Engineer: We need the two sequences first. Target, a nucleotidyltransferase family protein from Sulfurimonas sp., possibly one domain of it: MKNRKYGSTKNLSLAELKNKIDSLSYIKTAFLFGSRASGETHAKSDYDFAFEMEKLPEEHWGMQAKAWMDVCDVLGVKEYDVDIIDLSSADSYLKRAIAQNYILLKGDKSDISQLLG
Starting binder, a 92-residue minibinder: SEAERARRRAIYEARARDLVDRTEEIIARFKAEDGLTEEQDEEVVALLFRAQQLLKRLEYAIDNDDDEAVEELEAEIRETLDAAEEILDEAA

In silico complex, binder last:
Amino acid sequence: MKNRKYGSTKNLSLAELKNKIDSLSYIKTAFLFGSRASGETHAKSDYDFAFEMEKLPEEHWGMQAKAWMDVCDVLGVKEYDVDIIDLSSADSYLKRAIAQNYILLKGDKSDISQLLG
Amino acid sequence: SEAERARRRAIYEARARDLVDRTEEIIARFKAEDGLTEEQDEEVVALLFRAQQLLKRLEYAIDNDDDEAVEELEAEIRETLDAAEEILDEAA
């Protein structure tokens, strides 16, 4: 029987997030943003990730959906509780929102302004 | 009226919960299915991702009493979930 509550979210430490995201080699740069980056985390807070990803030629539907399923699997977090933004297709409003408050999980600090600019 | 608006919101919230539950059930079916071609697998994942995105937008529309958006998003979610189930049914 179904036992998941709507909006419930497993809490992971920053170190766990970095380790798990690092295991996905096609993710080149990863930002955590939203409420969990701002420190206003609740039991129901989503994980909001923004990724720069290597384009895999076999992915016909884009990397965003693949990353979403893979991240949920490696983190052990329910799919509804995770949002994935592909930075290669993100619009300027979304990039500005991310740039206002984020945590760099993976990647080089020198790339941030180009990725979020 | 305020009372009618509150009742309608409660109906929408119940239906949204049902759609979340249905989405989670289809995800569980997908993860248990080993008969999908690589292309079917990718398509189901893309459809489930779209449904998840639409469900987040539905939650926002309900919170803002945007009845027209609620109805439109529910229809899109159902069509998306129906498409995912059709692929899974073909593989079963």

Engineer: Where on the target does the binder sit?

Analyst: Two binder helices cover a site built from several target segments: the loop residues Arg4, Lys5 and Tyr6; Asp46; the loop from Glu58 to Trp61; the helical residues Gln64, Ala65, Lys66, Trp68 and Met69; and Glu79 and Tyr80, which lead into the strand residues Val82, Asp83 and Ile84. It mixes exposed aromatic rings with charges of both signs. The structures and the binding outcomes alike come from computation, not measurement, so each is a prediction.

Engineer: The starting design is the first reference. Trial 1 pairs V20P + E24Y, both on helix 1. Should this pair be avoided?

Analyst: Yes, predicted binding drops, and the reference stays. Val20 packs against target Tyr6 and Tyr80; Pro20 keeps no steady contact. Glu24 forms a salt bridge with target Arg4, which Tyr24 trades for packing on Glu79 and Tyr80. The binder's Lys56 also loses its hydrogen bond to the Tyr80 backbone. Proline fits poorly inside a helix, a possible factor, but the pair isn't separated.

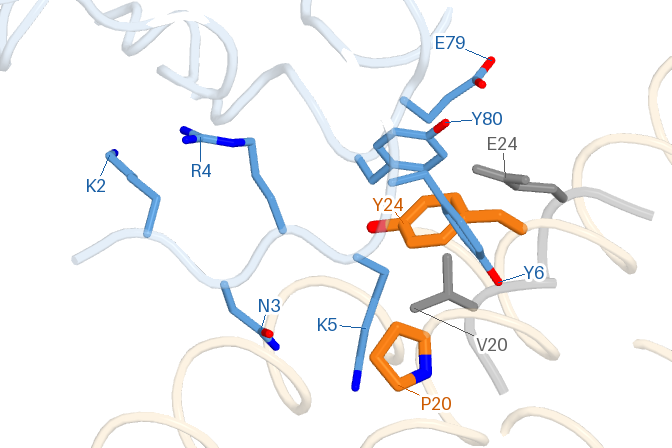
Close-up of V20P and E24Y near target Arg4, Tyr6, Glu79 and Tyr80, with old side chains gray, new ones orange and target residues blue. In every panel, a dashed line is a polar contact in that particular model; the discussion ignores those that don't recur across predictions.

Engineer: Trial 2 is F30R + E42I, one substitution on each helix. If we introduced them, should we expect the binder to improve?

Analyst: No, the predictions show no meaningful change, so the reference stays. Phe30 packs on target Met69, while Arg30 hardly reaches it. Glu42 lies near the like-charged target Glu59, hydrogen-bonds to His60 and packs on Trp61; Ile42 packs on His60 and Trp61. Nearby, Val45 gains contact with Trp61 as Glu43 and Ala46 lose theirs. Perhaps relief from the charge clash offsets what is lost.

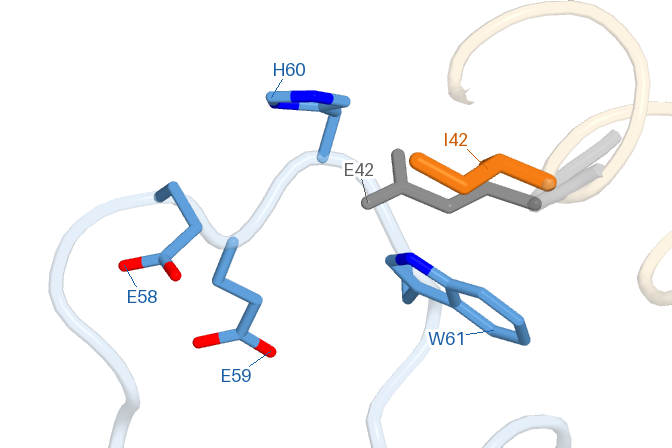
Close-up of E42I with target Glu58, Glu59, His60 and Trp61.

Engineer: Trial 3 is R17D + V20L on helix 1. Claim: this variant and the reference bind the target about equally. True or false?

Analyst: False; the variant is predicted to bind better, and it becomes the reference. Arg17 sits loosely by target Arg4 and Lys5, and Asp17 just grazes Met1. Leu20 keeps the packing on Tyr80 but not on Tyr6, and the binder's Gln52 now packs on Tyr80 too. Removing a positive charge from beside two others plausibly helps, though the trial can't divide credit between the substitutions.

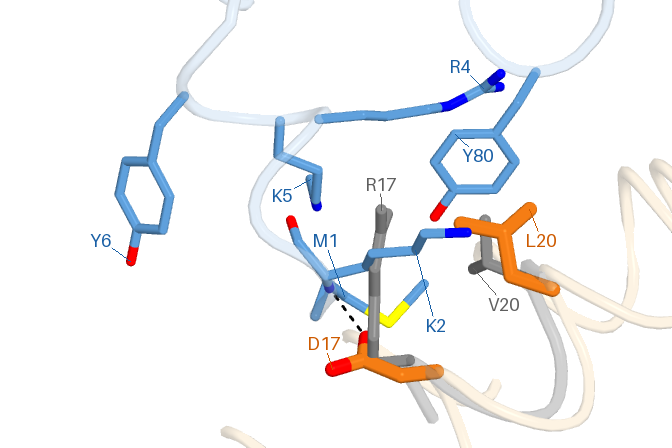
Close-up of R17D and V20L with target Met1, Arg4, Lys5, Tyr6 and Tyr80.

Engineer: Trial 4 is K31N, alone, on helix 1. With respect to the target, does this variant bind more tightly than the reference?

Analyst: No; predicted binding is far weaker, and the reference stays. Lys31 forms salt bridges with target Asp73 and Glu79. With Asn31 the model gives no trustworthy placement, so its new contacts can't be read. Asparagine is shorter and uncharged, so it probably can't replace lysine's pairing with those acids.

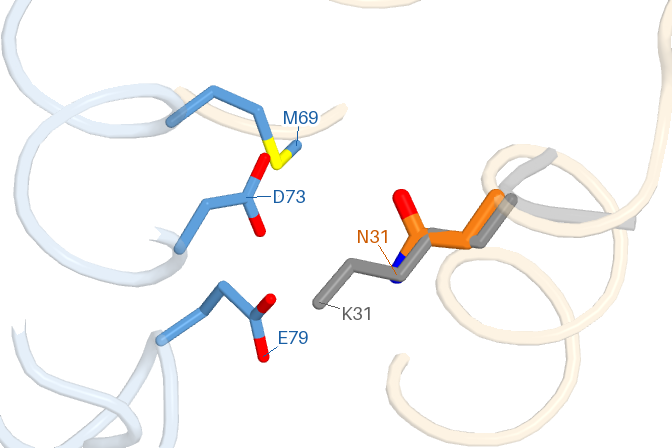
Close-up of K31N, laid onto the earlier design's pose, with target Met69, Asp73 and Glu79.

Engineer: Trial 5 is E24D on helix 1 plus Q52N on helix 2. Does the variant enhance binding?

Analyst: Yes, it is predicted to enhance binding, and both substitutions carry forward into the new reference. Asp24 keeps the salt bridge with target Arg4, though it also lies close to like-charged Glu79. Gln52 packs on Trp68 and Tyr80 and hydrogen-bonds to Asp83 and the Val82 backbone; Asn52 keeps only the packing. Hydrogen bonds vanish, yet the prediction improves, so the contacts don't explain the gain. Nor can it be assigned to either substitution.

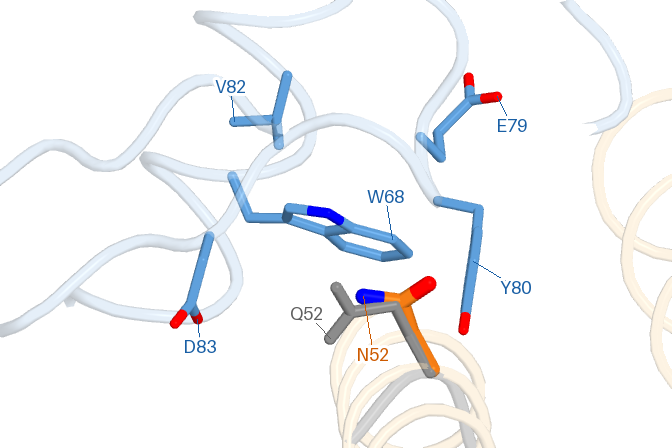
Close-up of Q52N with target Trp68, Glu79, Tyr80, Val82 and Asp83.

Engineer: Trial 6 is E43K + E59I, both on the binder's helix 2. Does the pair weaken or strengthen binding?

Analyst: It weakens binding, by prediction, and the reference stays. Lys43 packs on target Trp61 just as Glu43 does. The binder's Glu59 packs on Met1 and hydrogen-bonds to Tyr80, whereas Ile59 only packs on Tyr80. On helix 1, Leu20 swaps Arg4 for Tyr6, and Asp24 loses its salt bridge with Arg4. With so many shifts, the cause stays open.

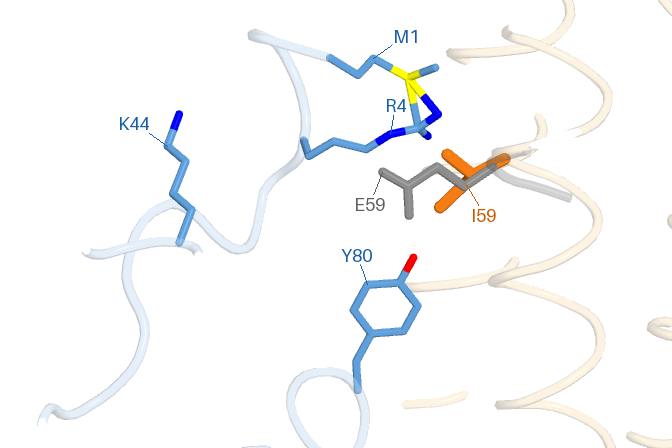
Close-up of E59I with target Met1, Arg4, Lys44 and Tyr80.

Engineer: Trial 7 is D24Y on helix 1 plus E43Q on helix 2. Should it be avoided?

Analyst: Not necessarily; it is predicted to be neutral, and the reference stays. Asp24 has its salt bridge with target Arg4 but an unfavorable neighbor in Glu79; Tyr24 leaves both and packs on Lys78. Gln43 loses Glu43's steady packing on Trp61. At position 24, a good and a bad charge contact disappear together, which may be why little changes.

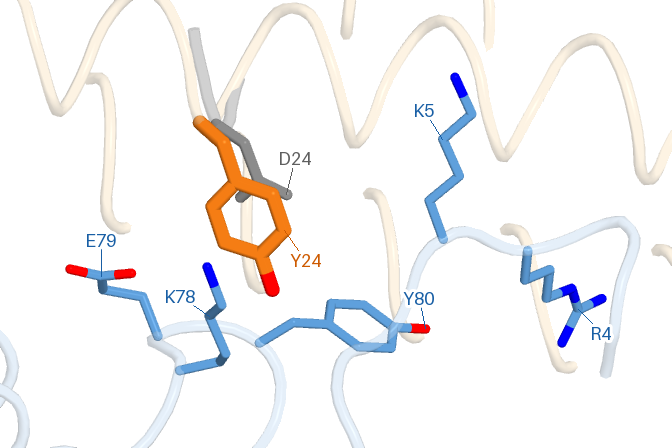
Close-up of D24Y with target Arg4, Lys5, Lys78, Glu79 and Tyr80.

Engineer: Trial 8 is E42Q, alone, on helix 2. If we introduced it, should we expect the binder to improve?

Analyst: Yes, improvement is expected, and E42Q joins the reference. Glu42 packs on target Glu59 and Trp61, but its charge matches that of Glu59. Gln42 keeps the packing, and its side chain hydrogen-bonds to the backbone of Glu58 and His60. The binder's Glu39 also gains a hydrogen bond to His60. The likely reason is that a neutral amide ends the repulsion and still offers hydrogen bonding.

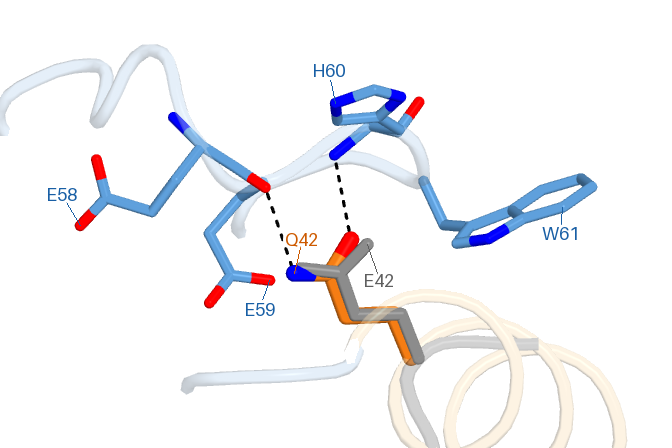
Close-up of E42Q with target Glu58, Glu59, His60 and Trp61.

Engineer: Trial 9 is Q53I + K56S on helix 2. Claim: the variant and the reference bind about equally. True or false?

Analyst: False; the variant is predicted to bind far worse, and the reference stays. Gln53 has only a marginal contact with target Gln64, and Ile53 has nothing steady. Lys56 does much more: a salt bridge with Asp46, a hydrogen bond to the Tyr80 backbone and packing on that ring. Ser56 keeps none of it, and Glu39 loses its bond to His60. Serine is probably too short to do lysine's work, although Q53I came along.

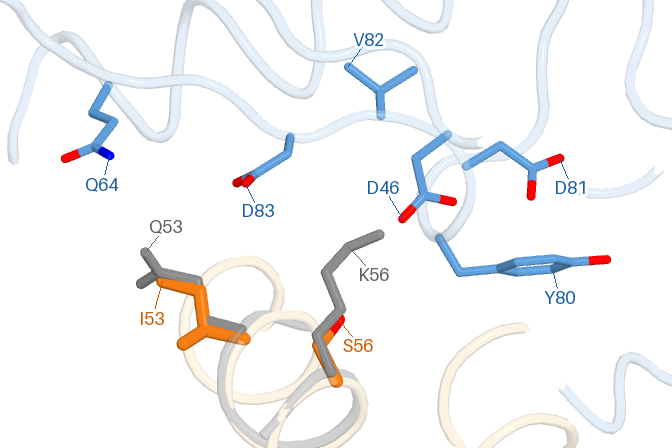
Close-up of Q53I and K56S with target Asp46, Gln64, Tyr80, Asp81, Val82 and Asp83.

Engineer: Trial 10 is N52W, alone, on helix 2. Does this variant bind more tightly than the reference?

Analyst: No; binding is predicted to be weaker, and the reference stays. Trp52 keeps Asn52's packing on target Trp68 and Tyr80 and even adds a hydrogen bond to the Val82 backbone. However, the binder's Lys56 loses its own bond to the Tyr80 backbone. The much bulkier tryptophan may disturb its surroundings.

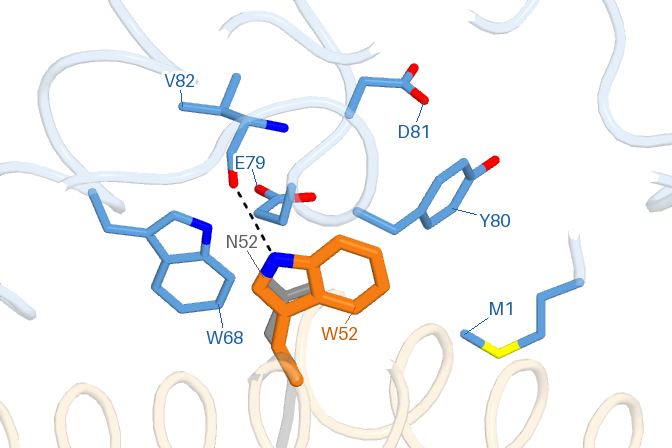
Close-up of N52W with target Met1, Trp68, Glu79, Tyr80, Asp81 and Val82.

Engineer: Trial 11 is D21S, alone, on helix 1. Does it enhance binding?

Analyst: No, predicted binding is essentially unaltered, and the reference stays. Asp21 forms a salt bridge with target Lys5; Ser21 hydrogen-bonds to Tyr6 instead. One polar contact seems to stand in for another.

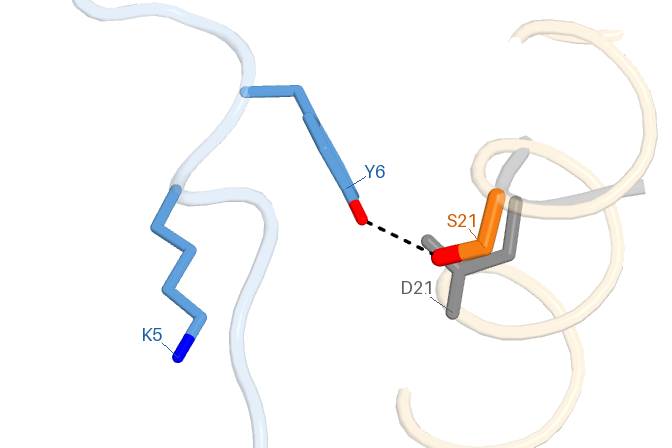
Close-up of D21S with target Lys5 and Tyr6.

Engineer: Trial 12 is E38P + F49M on helix 2. Does it weaken or strengthen binding?

Analyst: It weakens binding greatly, according to the predictions, and the reference stays. Met49 keeps Phe49's packing on target Gln64, Ala65 and Trp68. Glu38 only brushes Glu58, while Pro38 packs on His60. The whole pose moves: Phe30, Lys31 and Asp41 gain contacts, but Glu39 loses His60 and Gln42 loses its hold on Glu58 and Glu59. Proline may disturb the helix, though this trial can't isolate it.

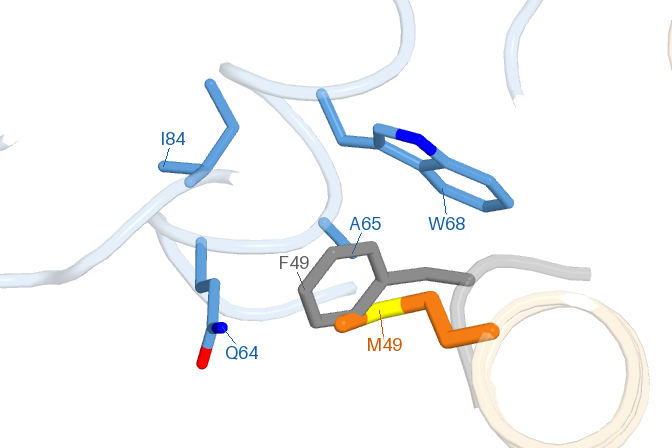
Close-up of F49M with target Gln64, Ala65, Trp68 and Ile84.

Engineer: Trial 13 returns to helix 1 with K31H, alone. Should it be avoided?

Analyst: Not necessarily; the prediction is neutral, and the reference stays. In this reference, Lys31 has a salt bridge with target Glu79 only. His31 makes just slight contact with Met69 and Glu79, so the contacts don't show why it holds up. Histidine can carry a positive charge, which may help it where asparagine fails.

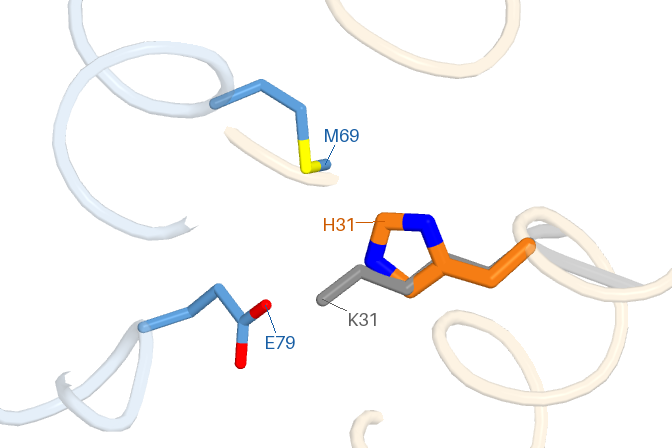
Close-up of K31H with target Met69 and Glu79.

Engineer: Trial 14 is N52L, alone, on helix 2. If we introduced it, should we expect an improvement?

Analyst: No, expect a decline; the reference stays. Leu52 still packs on target Trp68 and Tyr80 and adds Glu79, while Lys31 gains a salt bridge with Asp73. More contacts, yet a worse prediction: a greasy side chain beside acidic Glu79 may be a poor match.

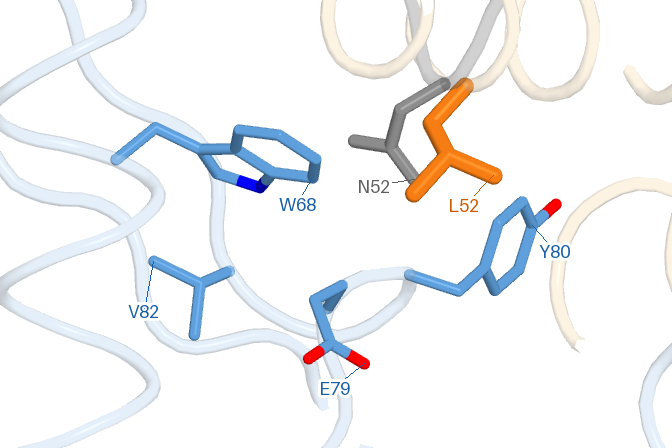
Close-up of N52L with target Trp68, Glu79, Tyr80 and Val82.

Engineer: Trial 15 is E43D + D63Y on helix 2. Claim: the variant and the reference bind about equally. True or false?

Analyst: True, about equally by prediction, so the reference stays. Asp43 hydrogen-bonds to target Trp61 where Glu43 packs on it. Position 63 has no steady contact before or after. Lys31 gains a salt bridge with Asp73, while Glu39 loses His60 and Gln42 loses Trp61. These gains and losses may roughly cancel.

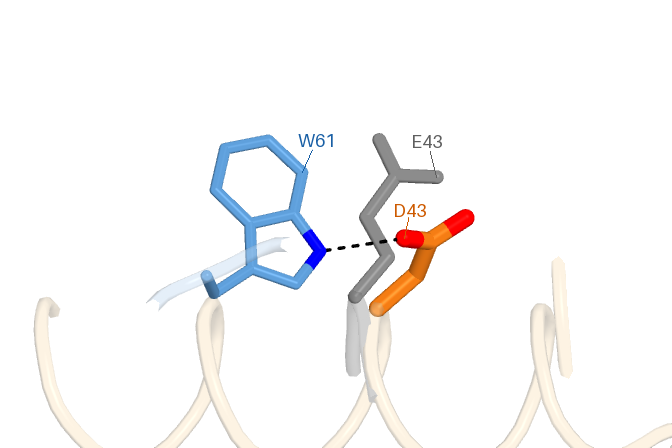
Close-up of E43D with target Trp61.

Engineer: Trial 16 is L20M on helix 1 plus Q42N on helix 2. Does the variant bind more tightly?

Analyst: No; binding is predicted to be weaker, and the reference stays. Met20 packs on target Tyr6 and Tyr80, as Leu20 does. Asn42 keeps Trp61 but loses Glu59 and the hydrogen bonds to the backbone of Glu58 and His60. Asparagine's shorter side chain probably falls short, though L20M may contribute.

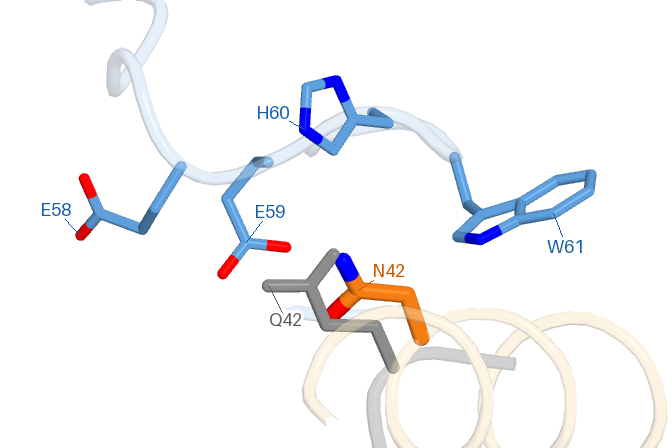
Close-up of Q42N with target Glu58, Glu59, His60 and Trp61.

Engineer: Trial 17 is E59K + D63V on the binder's helix 2. Does it enhance binding?

Analyst: No, binding is predicted to hold level, and the reference stays. The binder's Glu59 hydrogen-bonds to target Tyr80; Lys59 scarcely meets it. Position 63 again touches nothing steadily. The pose shifts and Lys31 packs on Arg4, but the contacts don't clearly explain the even result.

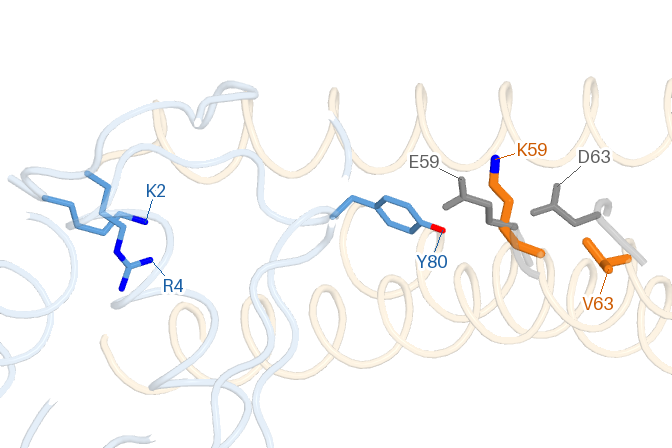
Close-up of E59K and D63V with target Lys2, Arg4 and Tyr80.

Engineer: Trial 18 is Q42K + K56W on helix 2. Does it weaken or strengthen binding?

Analyst: It weakens binding severely in the predictions, and the reference stays. Lys42 gains a salt bridge with target Glu59 and keeps Trp61 and the Glu58 backbone, but loses His60. Trp56 keeps its bond to the Tyr80 backbone and packs on Asp46, Tyr80 and Asp83, without lysine's salt bridge to Asp46. Glu39, Glu43 and Ala46 also lose contacts. Swapping a positive charge for a bulky ring beside Asp46 is a plausible fault, but the pair is unresolved.

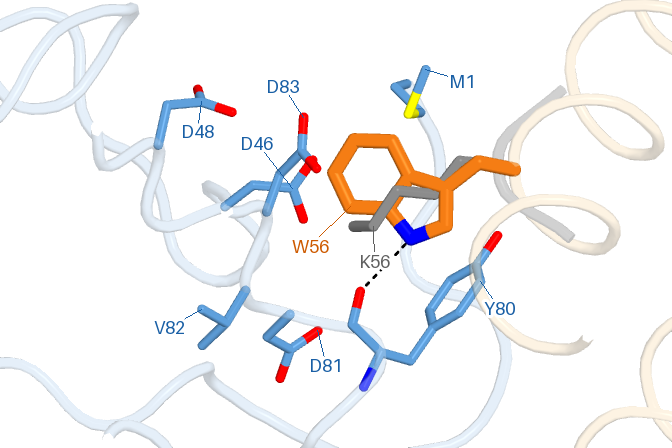
Close-up of K56W with target Asp46, Asp48, Tyr80, Asp81, Val82 and Asp83.

Engineer: Trial 19 is D17Y, alone, on helix 1. Should it be avoided?

Analyst: Not necessarily; it is predicted to be neutral, and the reference stays. Asp17 packs on target Lys5, while Tyr17 merely skims Met1 and Arg4, and Glu39 loses its bond to His60. The contact at position 17 seems to matter little, perhaps because it lies at the edge of the site.

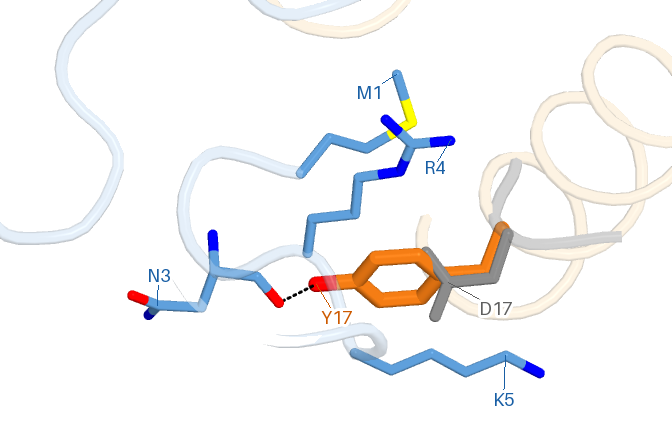
Close-up of D17Y with target Met1, Asn3, Arg4 and Lys5.

Engineer: Which design stands as the overall best?

Analyst: The reference from trial 8, carrying R17D, V20L, E24D, E42Q and Q52N. It is predicted to bind far better than the starting design, with a confidently modelled interface. Final sequence: SEAERARRRAIYEARADDLLDRTDEIIARFKAEDGLTEEQDQEVVALLFRANQLLKRLEYAIDNDDDEAVEELEAEIRETLDAAEEILDEAA

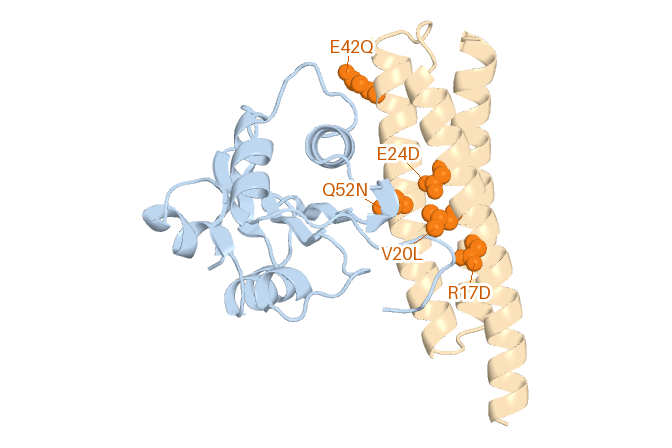
The whole final complex, with the target pale blue, the binder pale orange and the side chains that differ from the start shown as orange spheres.

Engineer: What does this target want from a binder?

Analyst: The predictions favor a helix 2 that matches each patch it crosses. Position 42 wants a neutral side chain long enough to hydrogen-bond around Glu58 and His60: glutamine beats glutamate on its own, while asparagine and lysine fare worse in pairs. Position 52 favors compact, polar asparagine over tryptophan or leucine. Position 56 appears to need lysine, for Asp46 and Tyr80; serine and tryptophan both come with large losses, each alongside another substitution. Val45, Ala46, Leu48, Phe49 and Leu55 supply packing around Trp61, Trp68 and Tyr80, though most of these went untested.

Engineer: And helix 1?

Analyst: Leucine at position 20 suits the tyrosines, and position 31 accepts lysine or histidine but not asparagine. Positions 17, 21 and 24 look tolerant, as do 43 and 59 on helix 2, with the caveat that E43K + E59I does worse. Avoid negative charge beside target Glu59, bulky or greasy side chains at position 52 and, more tentatively, proline within either helix. Above all, don't just count contacts: several variants gain some and are still predicted to bind worse.